# Shaping a minibinder against the ribonuclease VapC

Our target is the ribonuclease VapC from a Candidatus Woesearchaeota archaeon, and the sequence we use may represent one domain of the protein. The binding site is mostly helical surface, bordered by loops and a little strand, and it mixes aromatic and aliphatic side chains with charged ones.

Here is the target: MIGLDTTAVIDLFRGDPGMKKFLEKNKEPLATSMLNYLEIHFGIDPEVDQEEADYYEQFFHDTYFLDLTGQACRRASALHWSLRKKGKPIGKFDCVIAACLLENGVKKILTRNKKHFQHIDGIQVISY

And here is the starting minibinder, 73 residues long: MSELSKEARAALDRIYEQARKNPGISLEDLFKELEKFVETYPEDVKAEAEAEGVELEDLFKIYRILILFNRMN

The two are predicted to dock like this:
Amino acid sequence: MIGLDTTAVIDLFRGDPGMKKFLEKNKEPLATSMLNYLEIHFGIDPEVDQEEADYYEQFFHDTYFLDLTGQACRRASALHWSLRKKGKPIGKFDCVIAACLLENGVKKILTRNKKHFQHIDGIQVISY
Amino acid sequence: MSELSKEARAALDRIYEQARKNPGISLEDLFKELEKFVETYPEDVKAEAEAEGVELEDLFKIYRILILFNRMN
């Protein structure tokens, strides 16, 4: 199972050639998170972007959609402090995405931003 | 690597091409075409899932995502 960060979701919808190549070769199911959903909806004007919103809803429906639990929140906080202590801080939203994946046993992340996740123990980073 | 026969591959690729080239076909109707594909080539689809080590339902999710990708792009 391969989790996505939000950059991968956006690049899928933008028709990124590397994402196309990945999707054509990949047979593993995809996982998404509530944080992907939140970040996508910050980029969609609900008054004018209804067709785009409908396509995103269908996409999230066809993935394993991971909820944001209290346990995932605690893990995100622990990850944030652990990376900070190593001198390798990442964005708090990236910590939440990684924590959602780890709490659900998802060990792979597909991302444009390898550097954001490369120091996270238990996650294999896949670039496209 | 695909375990689909030449005929099954061609049929699936036609669904992707319709998704990309024909805005008059709804996404719901494209997914119905996918269901017909699976019913027409059940052994090909089972062999593909087995070769990839995935559940059949998970392979269907991938086919639906590829339809959506072709619709969008």

Every structure and every effect on binding that follows comes from computation, and none has been measured.

The binder meets the target mainly through its fourth helix. Near one end, binder Asp58 lies against target Pro29 and Tyr64. In the middle, binder Arg64 pairs with target Asp62, while binder Ile65 and Leu68 touch target Phe59. The far end reaches target Leu12, Phe13 and Lys20, and the binder's second and third helices add contacts along the sides.

We compare each variant with the best design so far, which we call the incumbent. A substitution is carried forward only when its variant ranks higher.

## The fourth helix and its flanks

We begin with two substitutions in the binder, Phe31 to Tyr and Asp58 to Leu. The predicted effect is strongly negative. Tyr31, on the second helix, touches target Gln58 just as the phenylalanine does. Leu58 stays against target Pro29 and reaches Glu28, but gives up the aspartate's contact and hydrogen bond with target Tyr64. That bond is a natural suspect, since a leucine side chain cannot make it, although this pair alone cannot divide the blame.

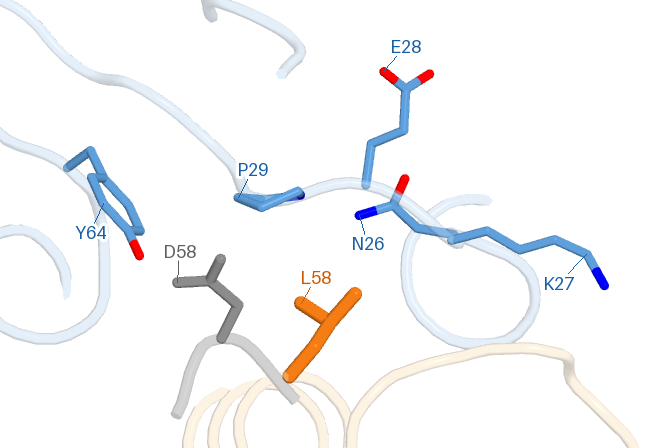
Binder Asp58 to Leu near target Glu28, Pro29 and Tyr64, with the old side chain in gray, the new one in orange and target residues in blue. In every panel, a dashed line is a polar contact in that particular model; some don't hold up in repeat predictions, and the text doesn't count them.

Next we change binder Phe31 to Glu on its own, and the variant ranks lower. The phenylalanine ring rests against target Gln58, whereas the glutamate finds no lasting partner on the target. A broad, nonpolar face probably covers this spot better than a flexible acid that prefers water.

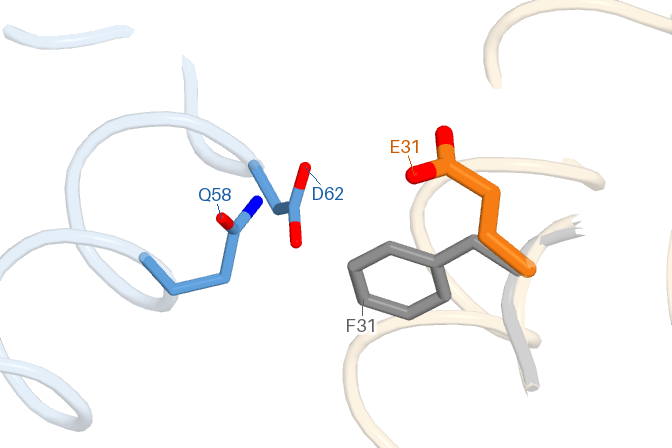
Binder Phe31 to Glu, with target Gln58 and Asp62.

Near the end of the fourth helix, binder Arg71 to His leaves the ranking essentially unchanged. Both side chains lie against target Tyr55, and histidine adds a hydrogen bond to it. Notice that a new hydrogen bond need not bring a gain, perhaps because both partners must give up bonds to water to form it.

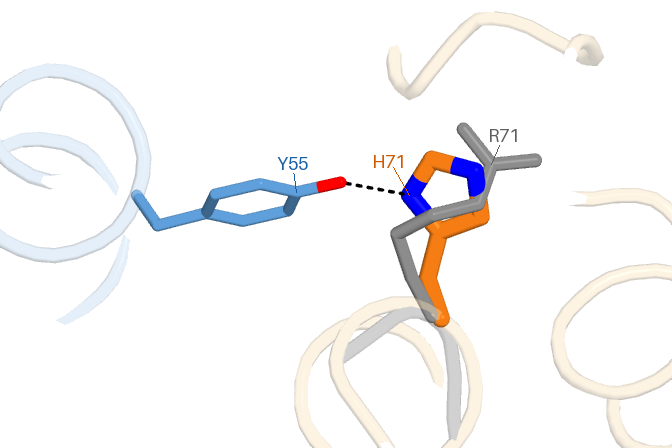
Binder Arg71 to His beside target Tyr55.

On the third helix, binder Glu52 to Asp is computed to be neutral. The shorter acid still touches target Lys27, and binder Glu48 now forms a salt bridge with that lysine. Charge pairs exposed to solvent are often worth little, which may be the case here.

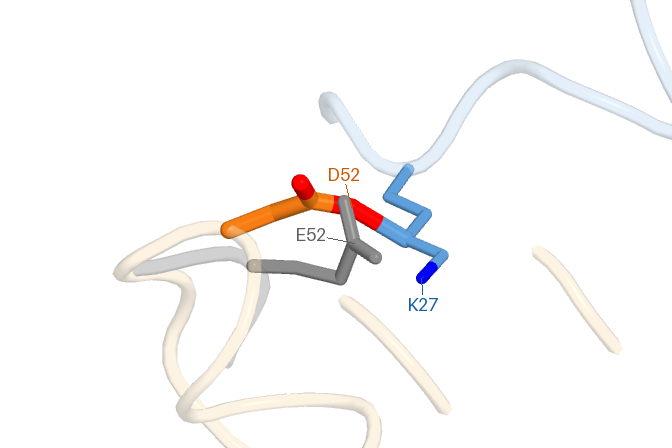
Binder Glu52 to Asp next to target Lys27.

What about binder Glu52 to Ile? Again we see no appreciable predicted change. Isoleucine keeps the contact with target Lys27, while elsewhere binder Leu66 loses touch with target Glu24. Lysine has a long hydrocarbon stem that a nonpolar neighbor can lean on, so position 52 seems not to need its charge. The starting design remains the incumbent.

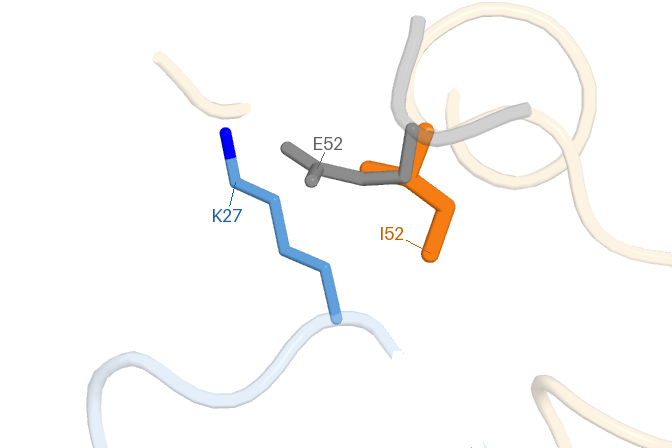
Binder Glu52 to Ile next to target Lys27.

## Around target Asp62 and Tyr64

Now we take binder Leu68 to Tyr, and the result is a large predicted loss. The leucine sits among target Tyr55, Gln58 and Phe59. Tyrosine keeps the latter two and forms hydrogen bonds to target Asp62 and the Gln58 backbone, but it leaves Tyr55, and binder Phe31 comes away from target Gln58. We can infer that the larger, polar ring disturbs a close fit, and that its new bonds do not repay the cost.

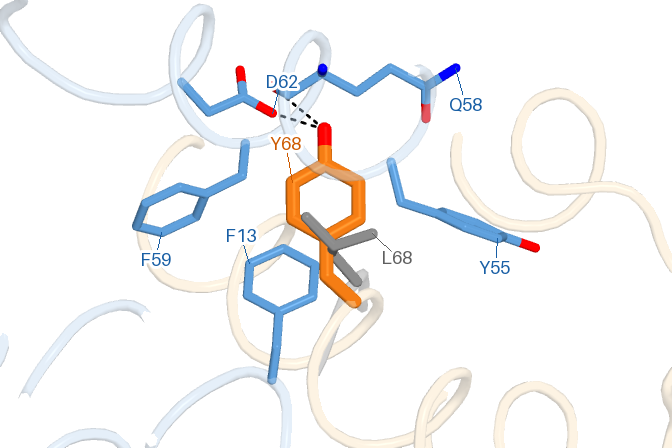
Binder Leu68 to Tyr among target Phe13, Tyr55, Gln58, Phe59 and Asp62.

Two turns earlier on the same helix, binder Lys61 to His ranks about level with the incumbent. Lysine touches target Tyr64, whereas histidine turns to target Asp62 and hydrogen-bonds with it. One contact replaces another in what looks like an even trade, and we keep the lysine.

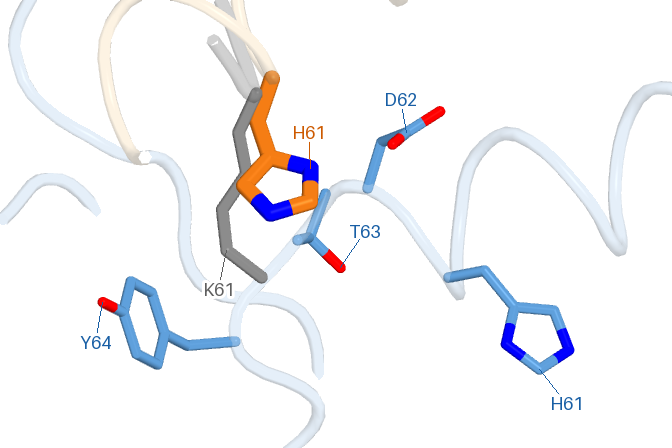
Binder Lys61 to His, with target His61, Asp62, Thr63 and Tyr64.

Changing binder Arg64 to Ile is predicted to diminish binding sharply. Arginine reaches from the middle of the helix to make a salt bridge with target Asp62. With isoleucine, the binder cannot be placed reliably on the target, so we have no new contacts to read. The likely explanation is that a short, uncharged side chain cannot replace that bridge.

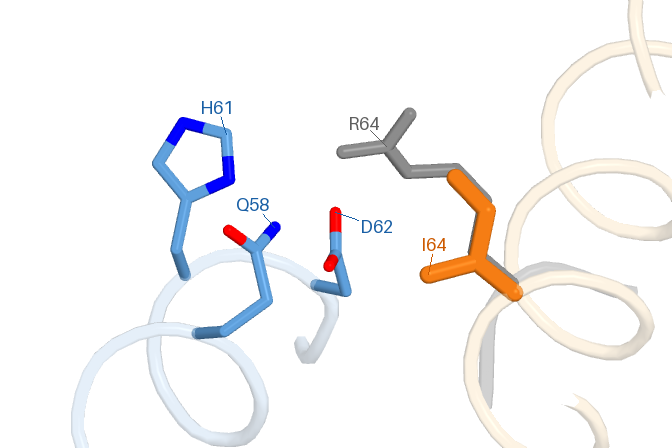
Binder Arg64 to Ile, with target Gln58, His61 and Asp62.

We return to binder Asp58 and make it Tyr, which is computed to be highly unfavorable. The tyrosine engages the target's loop, hydrogen-bonding to Asn26 and the Glu28 backbone and lying against Glu28 and Pro29. Yet the aspartate's hydrogen bond to target Tyr64 is gone, as it is with leucine. This time the substitution stands alone, which strengthens the case that the small acid and its bond matter.

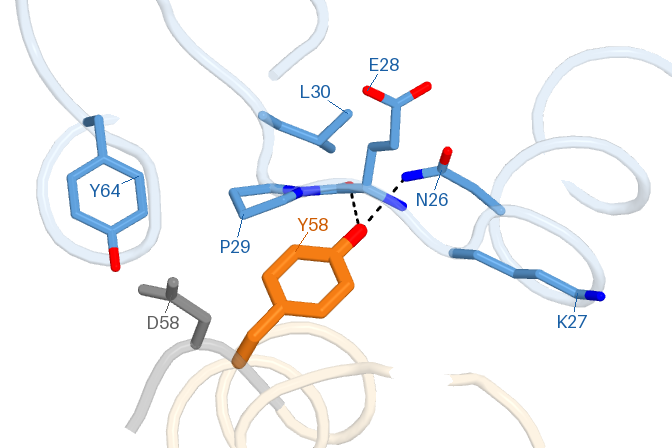
Binder Asp58 to Tyr beside target Asn26, Glu28, Pro29 and Tyr64.

## The helical face, from target Lys20 to Asp62

Toward the far end of the fourth helix, we change binder Phe69 to Met. The predicted effect is positive. Methionine keeps the ring's contacts with target Leu12, Gly15 and Lys20, and exchanges Leu23 for Met19. Elsewhere, binder Glu52 gains a hydrogen bond to the backbone of target Lys27, binder Lys61 reaches target Asp62, and binder Ile62 moves from target Glu28 to Leu30. A flexible chain in place of a rigid ring may let the whole binder settle more comfortably. This variant becomes the incumbent.

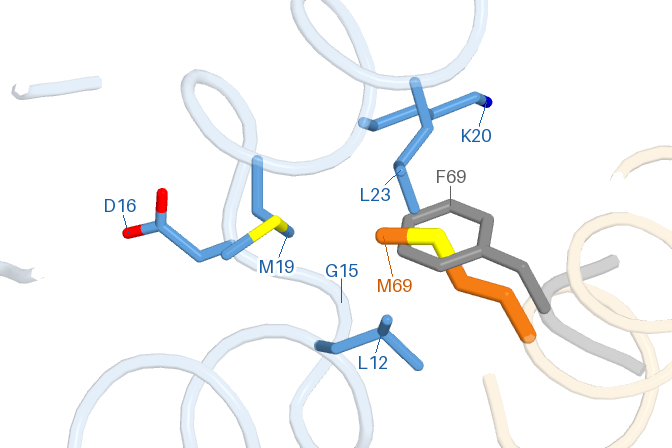
Binder Phe69 to Met among target Leu12, Gly15, Met19, Lys20 and Leu23.

With Met69 in place, binder Arg64 to Tyr ranks far lower. The incumbent's arginine still pairs with target Asp62, while the variant yields no trustworthy arrangement of the complex. Tyrosine is large and can donate a hydrogen bond, but it shares isoleucine's lack of positive charge, and that is plausibly what both are missing.

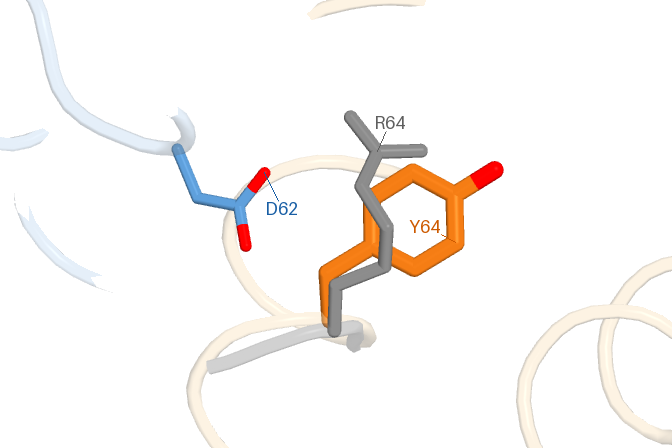
Binder Arg64 to Tyr, with target Asp62.

Trimming binder Arg71 to Ala makes little predicted difference. Even alanine touches target Tyr55, as the arginine does, although binder Asn73 loses its hydrogen bond to the backbone of target Gly15. Together with the histidine result, this suggests that neither length nor charge matters much at position 71. The incumbent stays as it is.

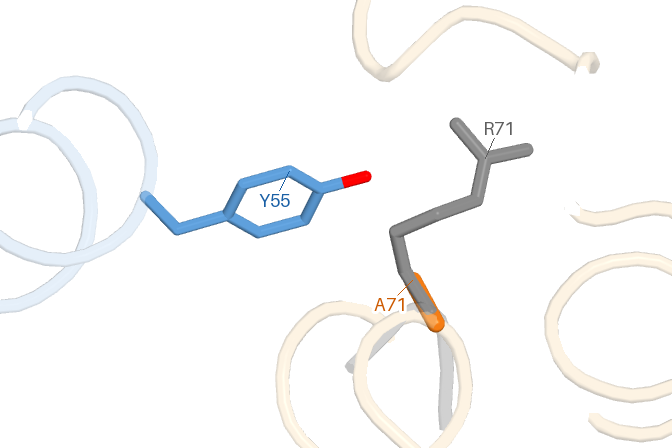
Binder Arg71 to Ala beside target Tyr55.

Now we combine binder Leu68 to Ile with Arg71 to Tyr, and get a predicted loss. Tyr71 maintains the contact with target Tyr55. Ile68 keeps target Gln58 and picks up Phe13, but lets go of Tyr55 and Phe59. Binder Leu27 also leaves target Gln58, and binder Asn73 loses its bond to target Gly15. Given the tolerance we have seen at 71, the altered branching at 68 is the likelier cause, though neither substitution is tested alone.

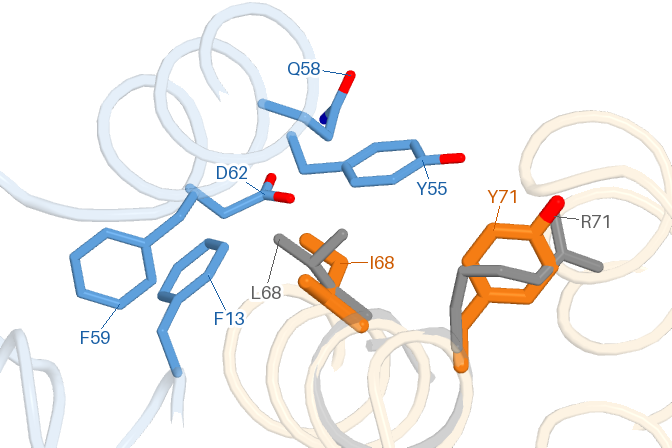
Binder Leu68 to Ile and Arg71 to Tyr, with target Phe13, Tyr55, Gln58 and Phe59.

Another pair, binder Arg64 to Lys and Ile65 to Val, is computed to be unfavorable. Lysine preserves the salt bridge with target Asp62. Ile65 touches target Leu12, Phe59 and Asp62 in the incumbent, while the smaller valine reaches only Phe59. Thinner nonpolar contact could explain the result, but lysine may also be an imperfect stand-in for arginine, and we cannot separate the two.

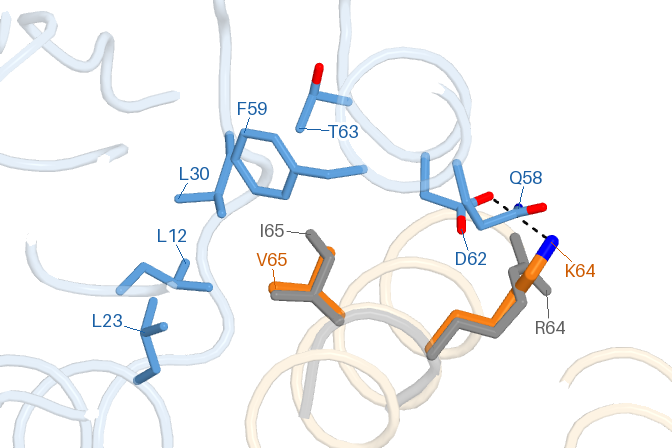
Binder Arg64 to Lys and Ile65 to Val, with target Leu12, Phe59 and Asp62.

Next comes binder Met69 to Glu, which is predicted to boost binding. Glutamate stays against target Leu12 and Lys20, trades Gly15 and Met19 for Phe13, and makes a salt bridge with Lys20. Around it, binder Asn70 gains a hydrogen bond to that lysine, binder Leu68 reaches target Phe13, and binder Met72 reaches target Tyr56, while binder Ile65 loses target Leu12. Glutamate seems to keep the advantage of a flexible chain while adding a charge that complements the lysine. We carry Glu69 forward in the new incumbent.

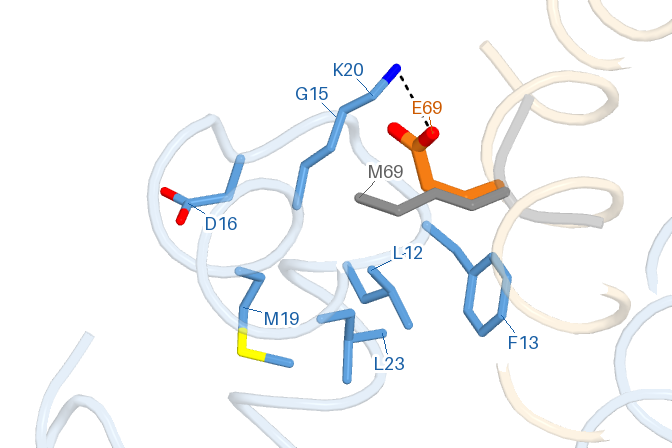
Binder Met69 to Glu among target Leu12, Phe13, Gly15, Met19 and Lys20.

## The loop from target Asn26 to Pro29

On this background, binder Asp58 to Ile has a strongly negative predicted effect. Isoleucine retains the contact with target Pro29, but neither touches target Tyr64 nor bonds to it. Once more, a nonpolar surface against the proline appears to be a poor exchange for the aspartate's interaction with the tyrosine.

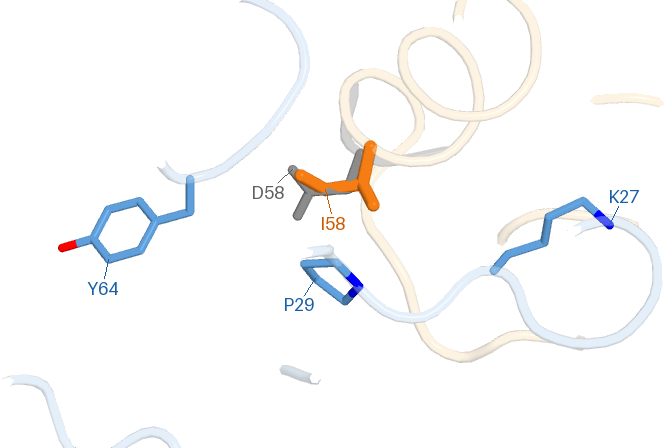
Binder Asp58 to Ile, with target Lys27, Pro29 and Tyr64.

We then pair binder Ile62 to Arg with Arg71 to Val, and the result is a predicted gain. Arg62 keeps the isoleucine's contacts with target Lys27 and Leu30, adds Leu23, and hydrogen-bonds to the backbone of target Leu23, Asn26 and Glu28. Val71 simply continues to touch target Tyr55. Nearby, binder Val54 meets target Lys27, binder Glu52 loses its bond to that residue's backbone, and binder Leu66 leaves target Leu23.

Where a helix gives way to a loop, backbone carbonyls are often free to accept hydrogen bonds, and arginine is well built to donate them. That makes Arg62 the more plausible contributor, but no variant isolates it. Both substitutions pass into the incumbent.

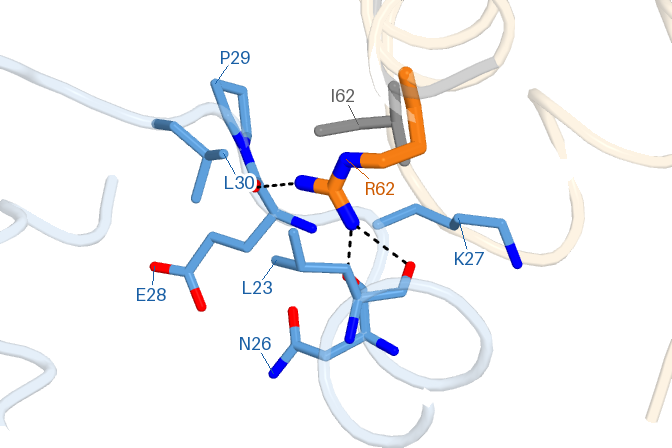
Binder Ile62 to Arg beside target Leu23, Asn26, Lys27, Glu28 and Leu30.

Reversing a charge, binder Asp58 to Lys ranks far lower. The aspartate sits against target Pro29 and bonds to Tyr64, but the lysine variant's position on the target is too uncertain for us to describe its contacts. We can say only that a long, positive side chain joins the aliphatic and aromatic ones in failing to replace the small acid.

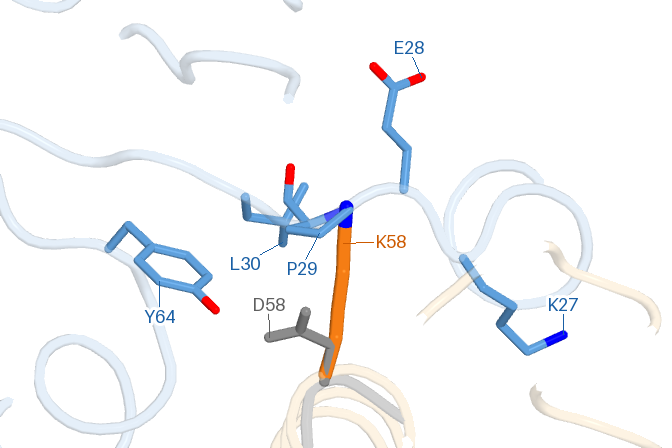
Binder Asp58 to Lys, laid onto the earlier design's pose, with target Lys27, Glu28, Pro29 and Tyr64.

## The interface as a whole

The best design overall differs from the start by Ile62 to Arg, Phe69 to Glu and Arg71 to Val. It ranks far higher than the starting design, and its interface is predicted with confidence.

Here is its sequence: MSELSKEARAALDRIYEQARKNPGISLEDLFKELEKFVETYPEDVKAEAEAEGVELEDLFKRYRILILENVMN

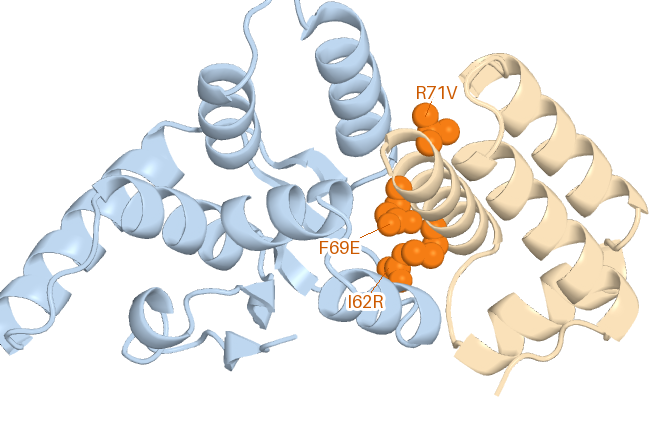
The whole final complex, with the target in pale blue, the binder in pale orange and the side chains that differ from the start as orange spheres.

So what does this target want from a binder? The predictions favor a helix with a closely fitted nonpolar center. That means leucine at binder position 68, against target Phe13, Tyr55, Gln58 and Phe59, and probably isoleucine at 65, against target Phe59. On the neighboring helix, phenylalanine at binder position 31 is preferred to an acid for covering target Gln58.

Around that center, they favor specific polar partners: aspartate at binder position 58 for target Tyr64, arginine at 64 for target Asp62, and glutamate at 69 for target Lys20. Arginine at binder position 62, bonding to the target's backbone, belongs with these, although its evidence comes from a paired substitution. Binder positions 52, 61 and 71 appear more forgiving.

The changes to avoid, according to these predictions, are replacing the aspartate at 58, removing the positive charge at 64 and putting a bulky polar ring at 68. Extra hydrogen bonds alone are a poor guide: the tyrosines at binder positions 58 and 68 both make new ones while displacing existing contacts, and both bring large predicted losses.